Side-chain substitutions in a minibinder to an Actinoplanes ATPase domain

The starting design is an 88-residue minibinder that lays its second and third helices against a helical face of its target, a histidine kinase/HSP90-like ATPase domain-containing protein from Actinoplanes. The target sequence may represent only one domain of that protein.

Target: MTPVLMRQWTIDDVHDLRILRAGLREEIVDADLFDPIAVVATEFATNVLRHGTPPATVRLLAEPGRLIVDVSDQDLVGEPQFGLRPRPMGEGGLGLFLVDTFAADCGWYRTERAKHTWASFPAPQ

Starting design: KKIKKLLKKIFEELKKFSPKEQIIFLVFLRPMLLFIDFIDTKEDLVEFYNRIFRRFKKKYGLSEKMAKLFEIGLKYGISRFEEDKDKQ

Predicted complex (target, then binder):
């Protein structure tokens, strides 16, 4: 039941976003799966760089039938976690529509060390 | 310049659509612009566009008018891609 970590990246600034997308391409060969994952992962990491507390940690996780992108920052003074239930906290409104267009599900939660925003994508297996 | 003219055309056409359609277009345009620095050739950009267009058509059932707006968005993306490569 526990998702398996495929790979993670540390994003300190916008230049690291190229490394993130290149790494995601290495892990995900199918363009129809890569495109939505890369779009959402970039959006989540960008939100940390603009509105959160860098660095962002991006994790690509696998479980049967889906891939998960989980992005966290380091500073978590905020609202309590409500589990993996959906609703990303995005500014500008486009973030919600972008995630709704590209991901199957999304949500956020907090740990003692990090705020996590995640999205899931259907995948073979 | 060509990029400014395309952007102006996009704004003028976009006003003719509902608020929901406007958001859909902006959500489409965002990945086009985000991925310019990862795409090696204009042909690869067009292939990326085609994959994204299929996703949007399946999810939203795009009208002919929206599809034409997406094509203008593609032209804008291509112009931005060519500008980015010229600066390198």
């Amino acid at each position: 039941m526990t998702p398996v970590l495929m790979r993670q990246w540390t994003i300190d600034d916008v230049h690291d976003l190229r490394i993130l997308r290149a790494g995601l391409r290495e892990e995900i060969v199918d363009a129809d799966l890569f495109d939505p994952i890369a779009v959402v992962a970039t959006e989540f990491a960008t939100n940390v760089l603009r509105h959160g507390t860098p660095p962002a940690t991006v994790r690509l996780l696998a479980e049967p039938g889906r891939l998960i992108v989980d992005v966290s920052d380091q500073d978590l003074v905020g609202e309590p976690q409500f589990g993996l239930r959906p609703r990303p906290m995005g500014e500008g409104g486009l973030g919600l529509f972008l995630v709704d267009t590209f991901a199957a599900d999304c949500g956020w939660y907090r740990t003692e060390r990090a705020k996590h925003t995640w999205a899931s994508f259907p995948a073979p297996q | 310049k060509k990029i400014k003219k395309l952007l102006k055309k996009i704004f003028e056409e976009l006003k003719k659509f509902s608020p929901k359609e406007q958001i859909i277009f902006l959500v489409f345009l965002r990945p086009m612009l985000l991925f310019i620095d990862f795409i090696d050739t204009k042909e690869d950009l067009v292939e990326f566009y085609n994959r994204i267009f299929r996703r949007f058509k399946k999810k939203y059932g795009l009208s002919e008018k929206m599809a034409k707006l997406f094509e203008i968005g593609l032209k804008y993306g291509i112009s931005r891609f060519e500008e980015d490569k010229d600066k390198q």

Binder helix 2 runs from a hydrophobic patch on the target (L94, F97, L98), past V39 and F102, to the arginines R18 and R21. Helix 3 covers the target's acidic D32, D35 and D100, along with T101 and F102. All structures here are computed, and each change in binding is a model's judgement of the interface rather than a measurement. Every variant is built on, and compared with, the best design so far, called the incumbent.

The first variant, F38L, alters a helix 2 phenylalanine that rests against target R18 and R21. It is predicted to improve binding and becomes the incumbent. The leucine meets target L17 and R18, while binder L34 and F35 gain contact with target T46 and T42, respectively. The smaller side chain may let the helix settle differently, even though binder D37 loses its salt bridges.

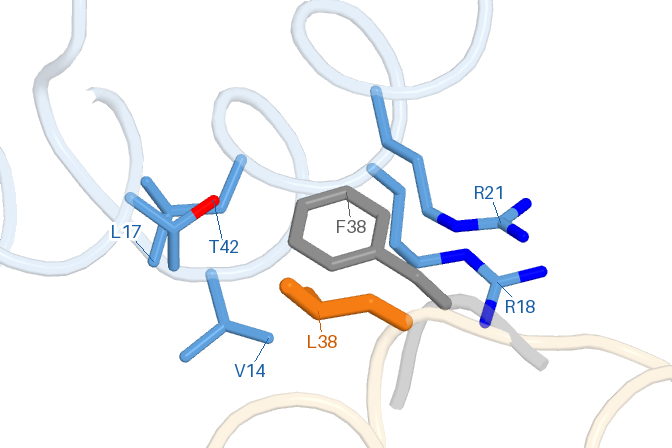
F38L near target L17, R18 and R21, with the old binder laid onto the new pose; the old side chain is gray, the new one orange and the target's residues blue. Here and below, any dashes link polar atoms that lie close in one sampled model; the text counts only contacts that most of the models share.

F35M replaces a ring that lies against target R21, A38, V39 and T42. The variant comes out behind in the prediction. Methionine keeps only the contact with target A38, suggesting that in this setting it fills the site less well than the ring.

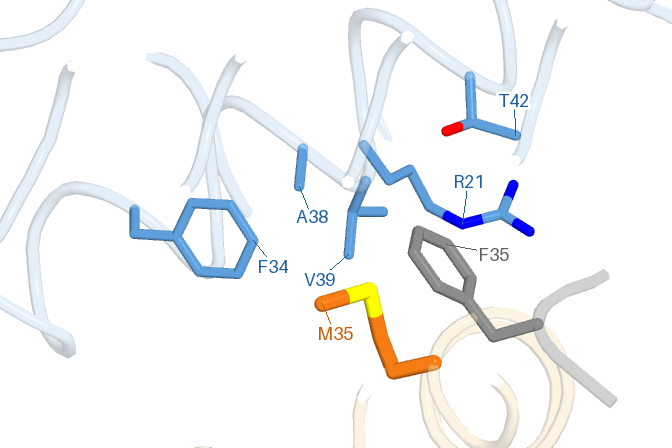
F35M with target R21, F34, A38, V39 and T42.

The next variant combines L38F, I52V and R55F. In the incumbent, L38 touches target L17 and R18, I52 touches F102, and R55 touches P36 and F102. The calculation strongly disfavors the combination. F38 adds target R21, V52 only grazes F102, and F55 lies on T101 and F102. Thinner packing at position 52 and the reversal of F38L could both contribute, but their effects are not separated.

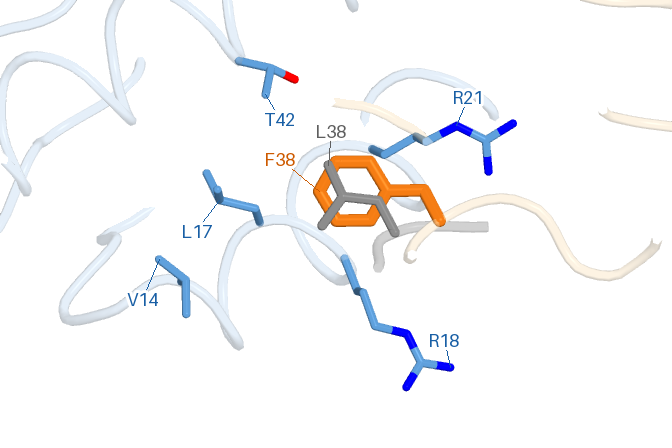
L38F with target L17, R18 and R21.

P31A, F35M and L38F are then made together. Binder P31 sits against target V39 and F102, F35 against R21, A38, V39 and T42, and L38 against L17 and R18. This variant is a better predicted binder, and all three substitutions pass into the new incumbent. Alanine keeps the proline's contacts, M35 reaches target R21, F34, A38 and V39, and F38 now lies among R21, A22, R25 and F34. Binder D37 regains its salt bridge to target R21. Removing a proline may relax helix 2 and let residues that fared poorly before fit differently, although P31A is never tested alone.

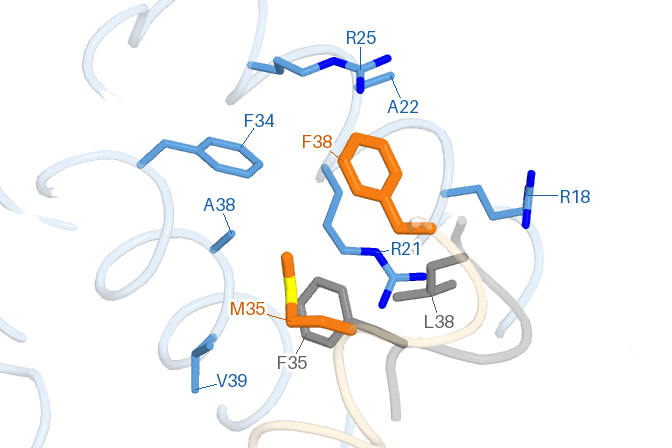
F35M and L38F with target R21, A22, R25, F34, A38 and V39.

I23L changes a binder residue in contact with target F97. It is predicted to be tolerated, without a gain, and the incumbent stays. Leucine touches both F97 and L94 of the target, while binder K59 loses its salt bridge to target D100. Either aliphatic shape seems to suit this patch.

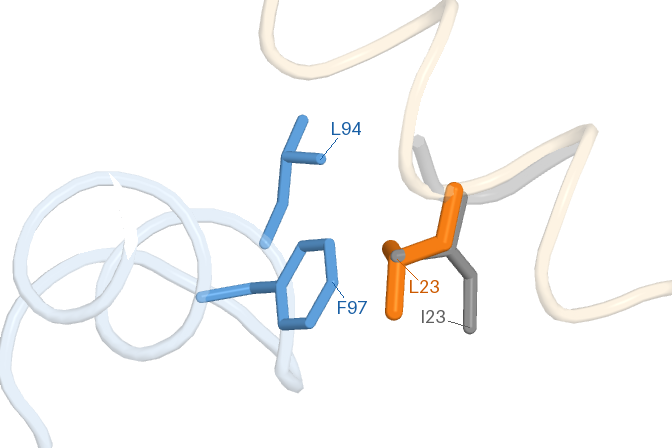
I23L with target L94 and F97.

I23M, F38E and R55I together alter the residues that meet, respectively, target F97, the site formed by R21, A22, R25 and F34, and the pair P36 and F102. They are predicted to impair binding. M23 adds target L94, I55 keeps only F102, and E38 forms a salt bridge with R21 but gives up the ring's other partners. A charge pair may be a poor exchange for broad packing, though the other substitutions could share the cost.

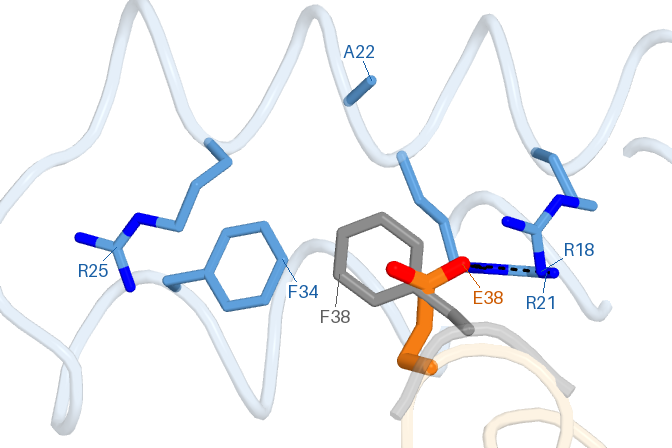
F38E with target R21, A22, R25 and F34.

F38Y adds a hydroxyl to that same ring beside target R21, A22, R25 and F34. The prediction is essentially level, so the phenylalanine is retained. Tyrosine keeps all these partners except R25 and makes a backbone hydrogen bond with target R18. The ring probably does most of the work in both cases.

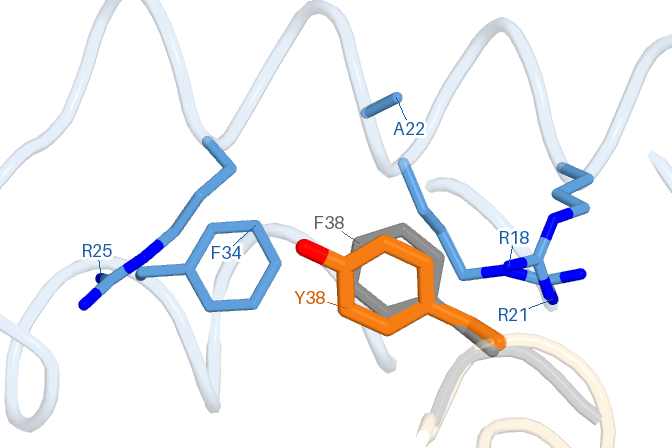
F38Y with target R18, R21, A22, R25 and F34.

M35P replaces the methionine lying against target R21, F34, A38 and V39. It is predicted to be severely damaging. Proline makes only a glancing contact with R21, and binder L34 loses its backbone hydrogen bond with that arginine. A short side chain that also lacks a backbone NH probably both empties the site and disturbs the helix.

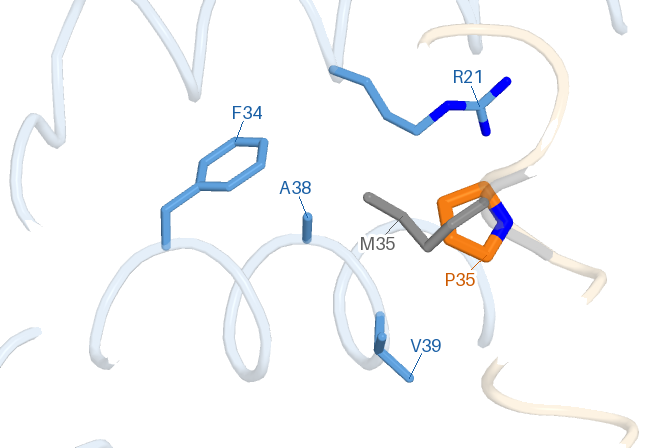
M35P with target R21, F34, A38 and V39.

Another variant carries L26I, R51I and Y60F. Binder L26 touches target L94, R51 lies on target A31 and forms a salt bridge with D35, and Y60 hydrogen-bonds to T101. The result is a far poorer predicted binder. I26 still meets L94, I51 rests against target A31, D32 and D35, and F60 against F97 and T101. Two polar interactions are gone and a hydrophobic group now faces two carboxylates, which plausibly explains the loss without singling out one substitution.

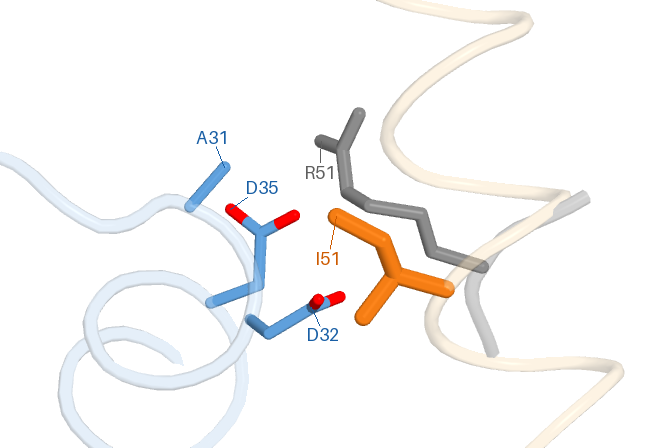
R51I with target A31, D32 and D35.

F11Y, I23D and R51T involve a helix 1 residue with no persistent target contact, the isoleucine on target F97, and the arginine paired with target D35. This variant falls far behind in the prediction. Y11 remains away from the interface, D23 puts a charge against F97, and T51 offers D35 a hydrogen bond in place of the salt bridge. Either interface change could be costly; both variants that remove R51 fare badly, but neither isolates it.

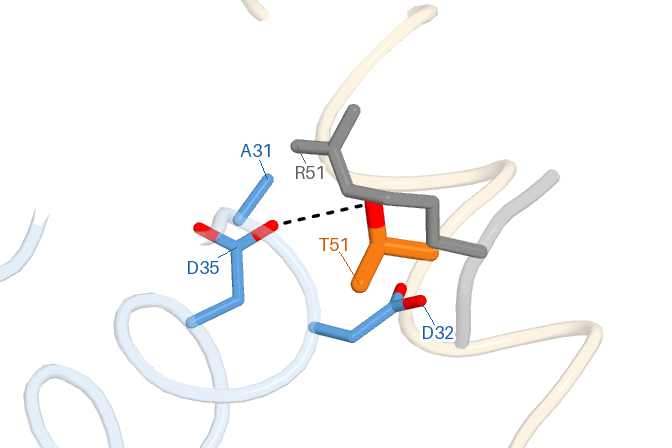
R51T with target A31, D32 and D35.

L26E puts an acid in place of the leucine touching target L94. Predicted binding is about unchanged, and the substitution is not kept. Glutamate still contacts L94, perhaps through its methylene groups, so this position does not seem to demand a fully hydrophobic residue.

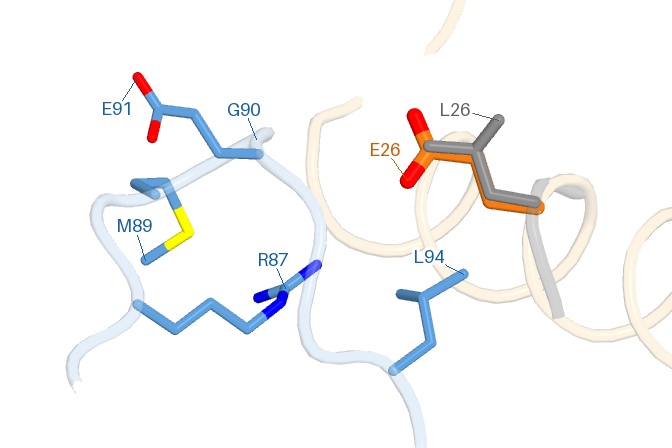
L26E with target R87, M89, E91 and L94.

D40E lengthens a binder loop residue that forms a salt bridge with target R25. The calculation shows no clear preference, leaving the incumbent in place. Glutamate finds no lasting partner on the target, which suggests that this peripheral bridge contributes little.

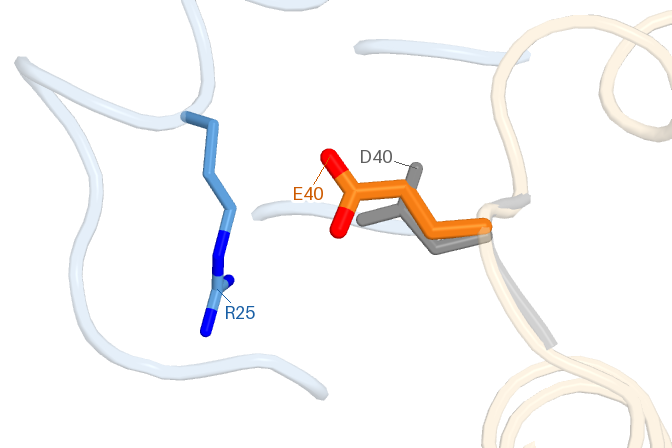
D40E with target R25.

R55I, now made alone, removes the arginine lying across target P36 and F102. It too is predicted to be tolerated, and is not adopted. Isoleucine retains only F102, so nonpolar contact with that ring may be enough here. By inference, the earlier loss with I23M, F38E and R55I owes more to the other two substitutions.

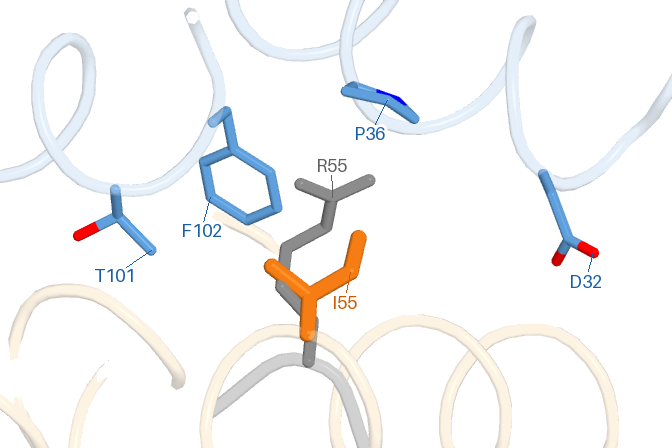
R55I with target D32, P36, T101 and F102.

D37W replaces an aspartate that has a salt bridge to target R21 and a backbone hydrogen bond with R18. The calculation disfavors it. Tryptophan merely brushes R18, and binder F38 shifts away from target A22 toward L17 and R18. Since the F38L variant came out ahead without D37's salt bridges, the cost may lie in the disturbed neighbouring contacts as much as in the lost charge.

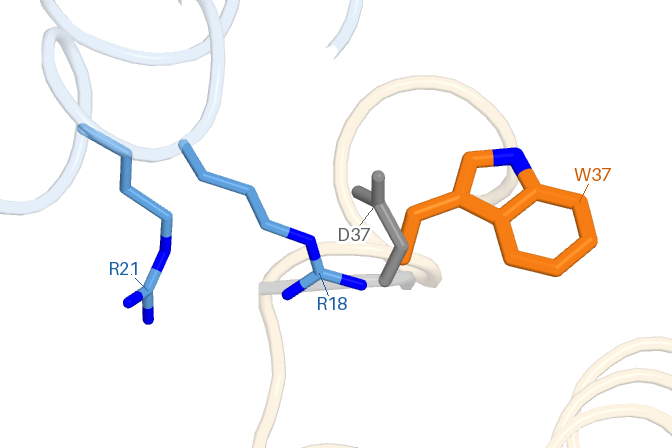
D37W with target R18 and R21.

L26I, R30Y and M35I come next as a set. Binder L26 touches target L94; R30 pairs with E43, lies near the like-charged R50 and touches L94 and L98; and M35 meets R21, F34, A38 and V39. Together they are predicted to impair binding. I26 keeps its contact, Y30 keeps both leucines and hydrogen-bonds to E43, and I35 reaches only R21 and V39. The lost salt bridge and reduced packing at position 35 are both plausible causes.

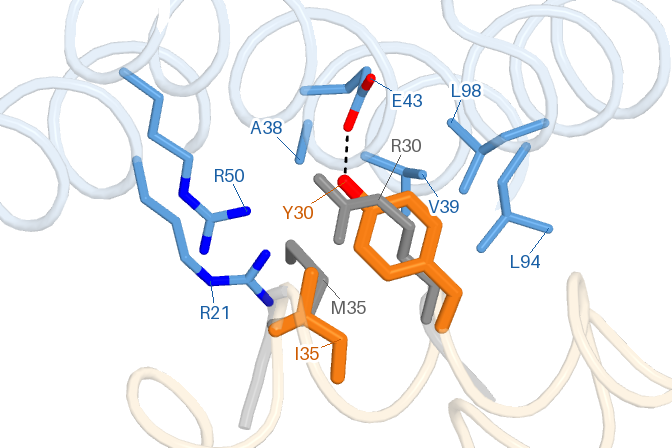
R30Y and M35I with target R21, A38, V39, E43, R50, L94 and L98.

L26G, V27Q and D37E alter the leucine on target L94, the valine against L94, F97 and L98, and the aspartate paired with R21. The variant is predicted to be highly damaging. Glycine scarcely reaches L94, Q27 leaves L94 while keeping F97 and L98 and hydrogen-bonding to T101, and E37 pairs with R18 instead. Uncovering the hydrophobic patch and placing glycine in a helix probably both hurt, though no share can be assigned.

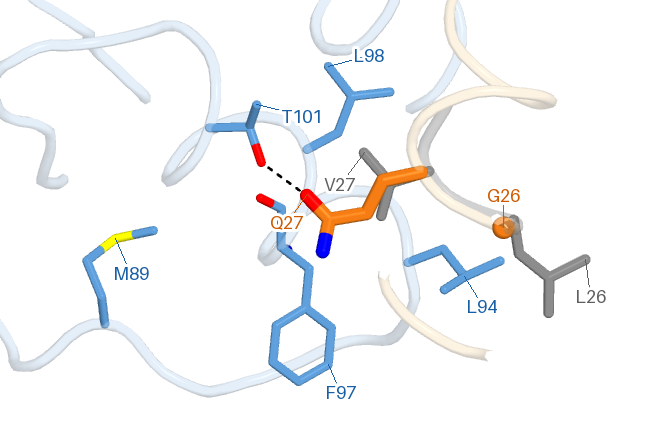
V27Q and L26G with target L94, F97, L98 and T101.

The best design overall is therefore the one made by P31A, F35M and L38F. Because L38F reverses the first substitution, it differs from the start only by P31A and F35M. It is a far better predicted binder than the starting design, and its interface is modelled with confidence.

Final design: KKIKKLLKKIFEELKKFSPKEQIIFLVFLRAMLLMIDFIDTKEDLVEFYNRIFRRFKKKYGLSEKMAKLFEIGLKYGISRFEEDKDKQ

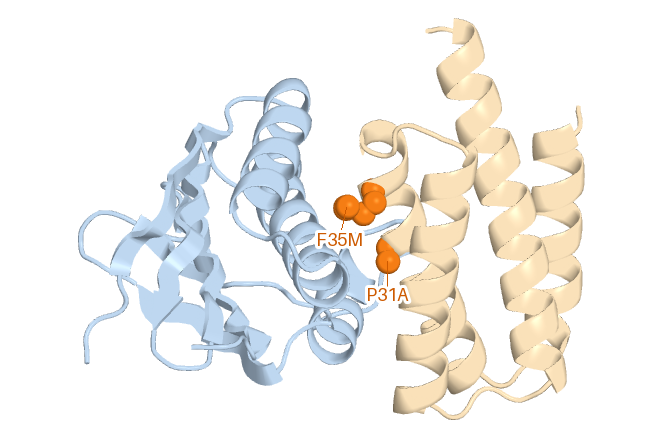
The final complex, with the target pale blue, the binder pale orange and the side chains that differ from the start as orange spheres.

For this target, the predictions favor a helix 2 that presents nonpolar side chains along its length. Binder positions 23 and 27 cover the target's L94, F97 and L98 patch, and alanine at 31 sits on V39 and F102. With that alanine, methionine at 35 and phenylalanine or tyrosine at 38 fill the surface around target R21 and F34; with proline at 31, phenylalanine at 35 and leucine at 38 are preferred, so these positions are best chosen together. Aspartate at 37 suits target R21. Binder R30 and R51, paired with target E43 and D35, and I52 and Y60, beside F102 and T101, appear worth keeping, although that evidence comes only from combined substitutions. Positions 26, 40 and 55 each tolerate some change. The calculation disfavors proline at 35 and tryptophan at 37 and, less certainly, an acid at 23 or 38, glycine at 26 and glutamine at 27.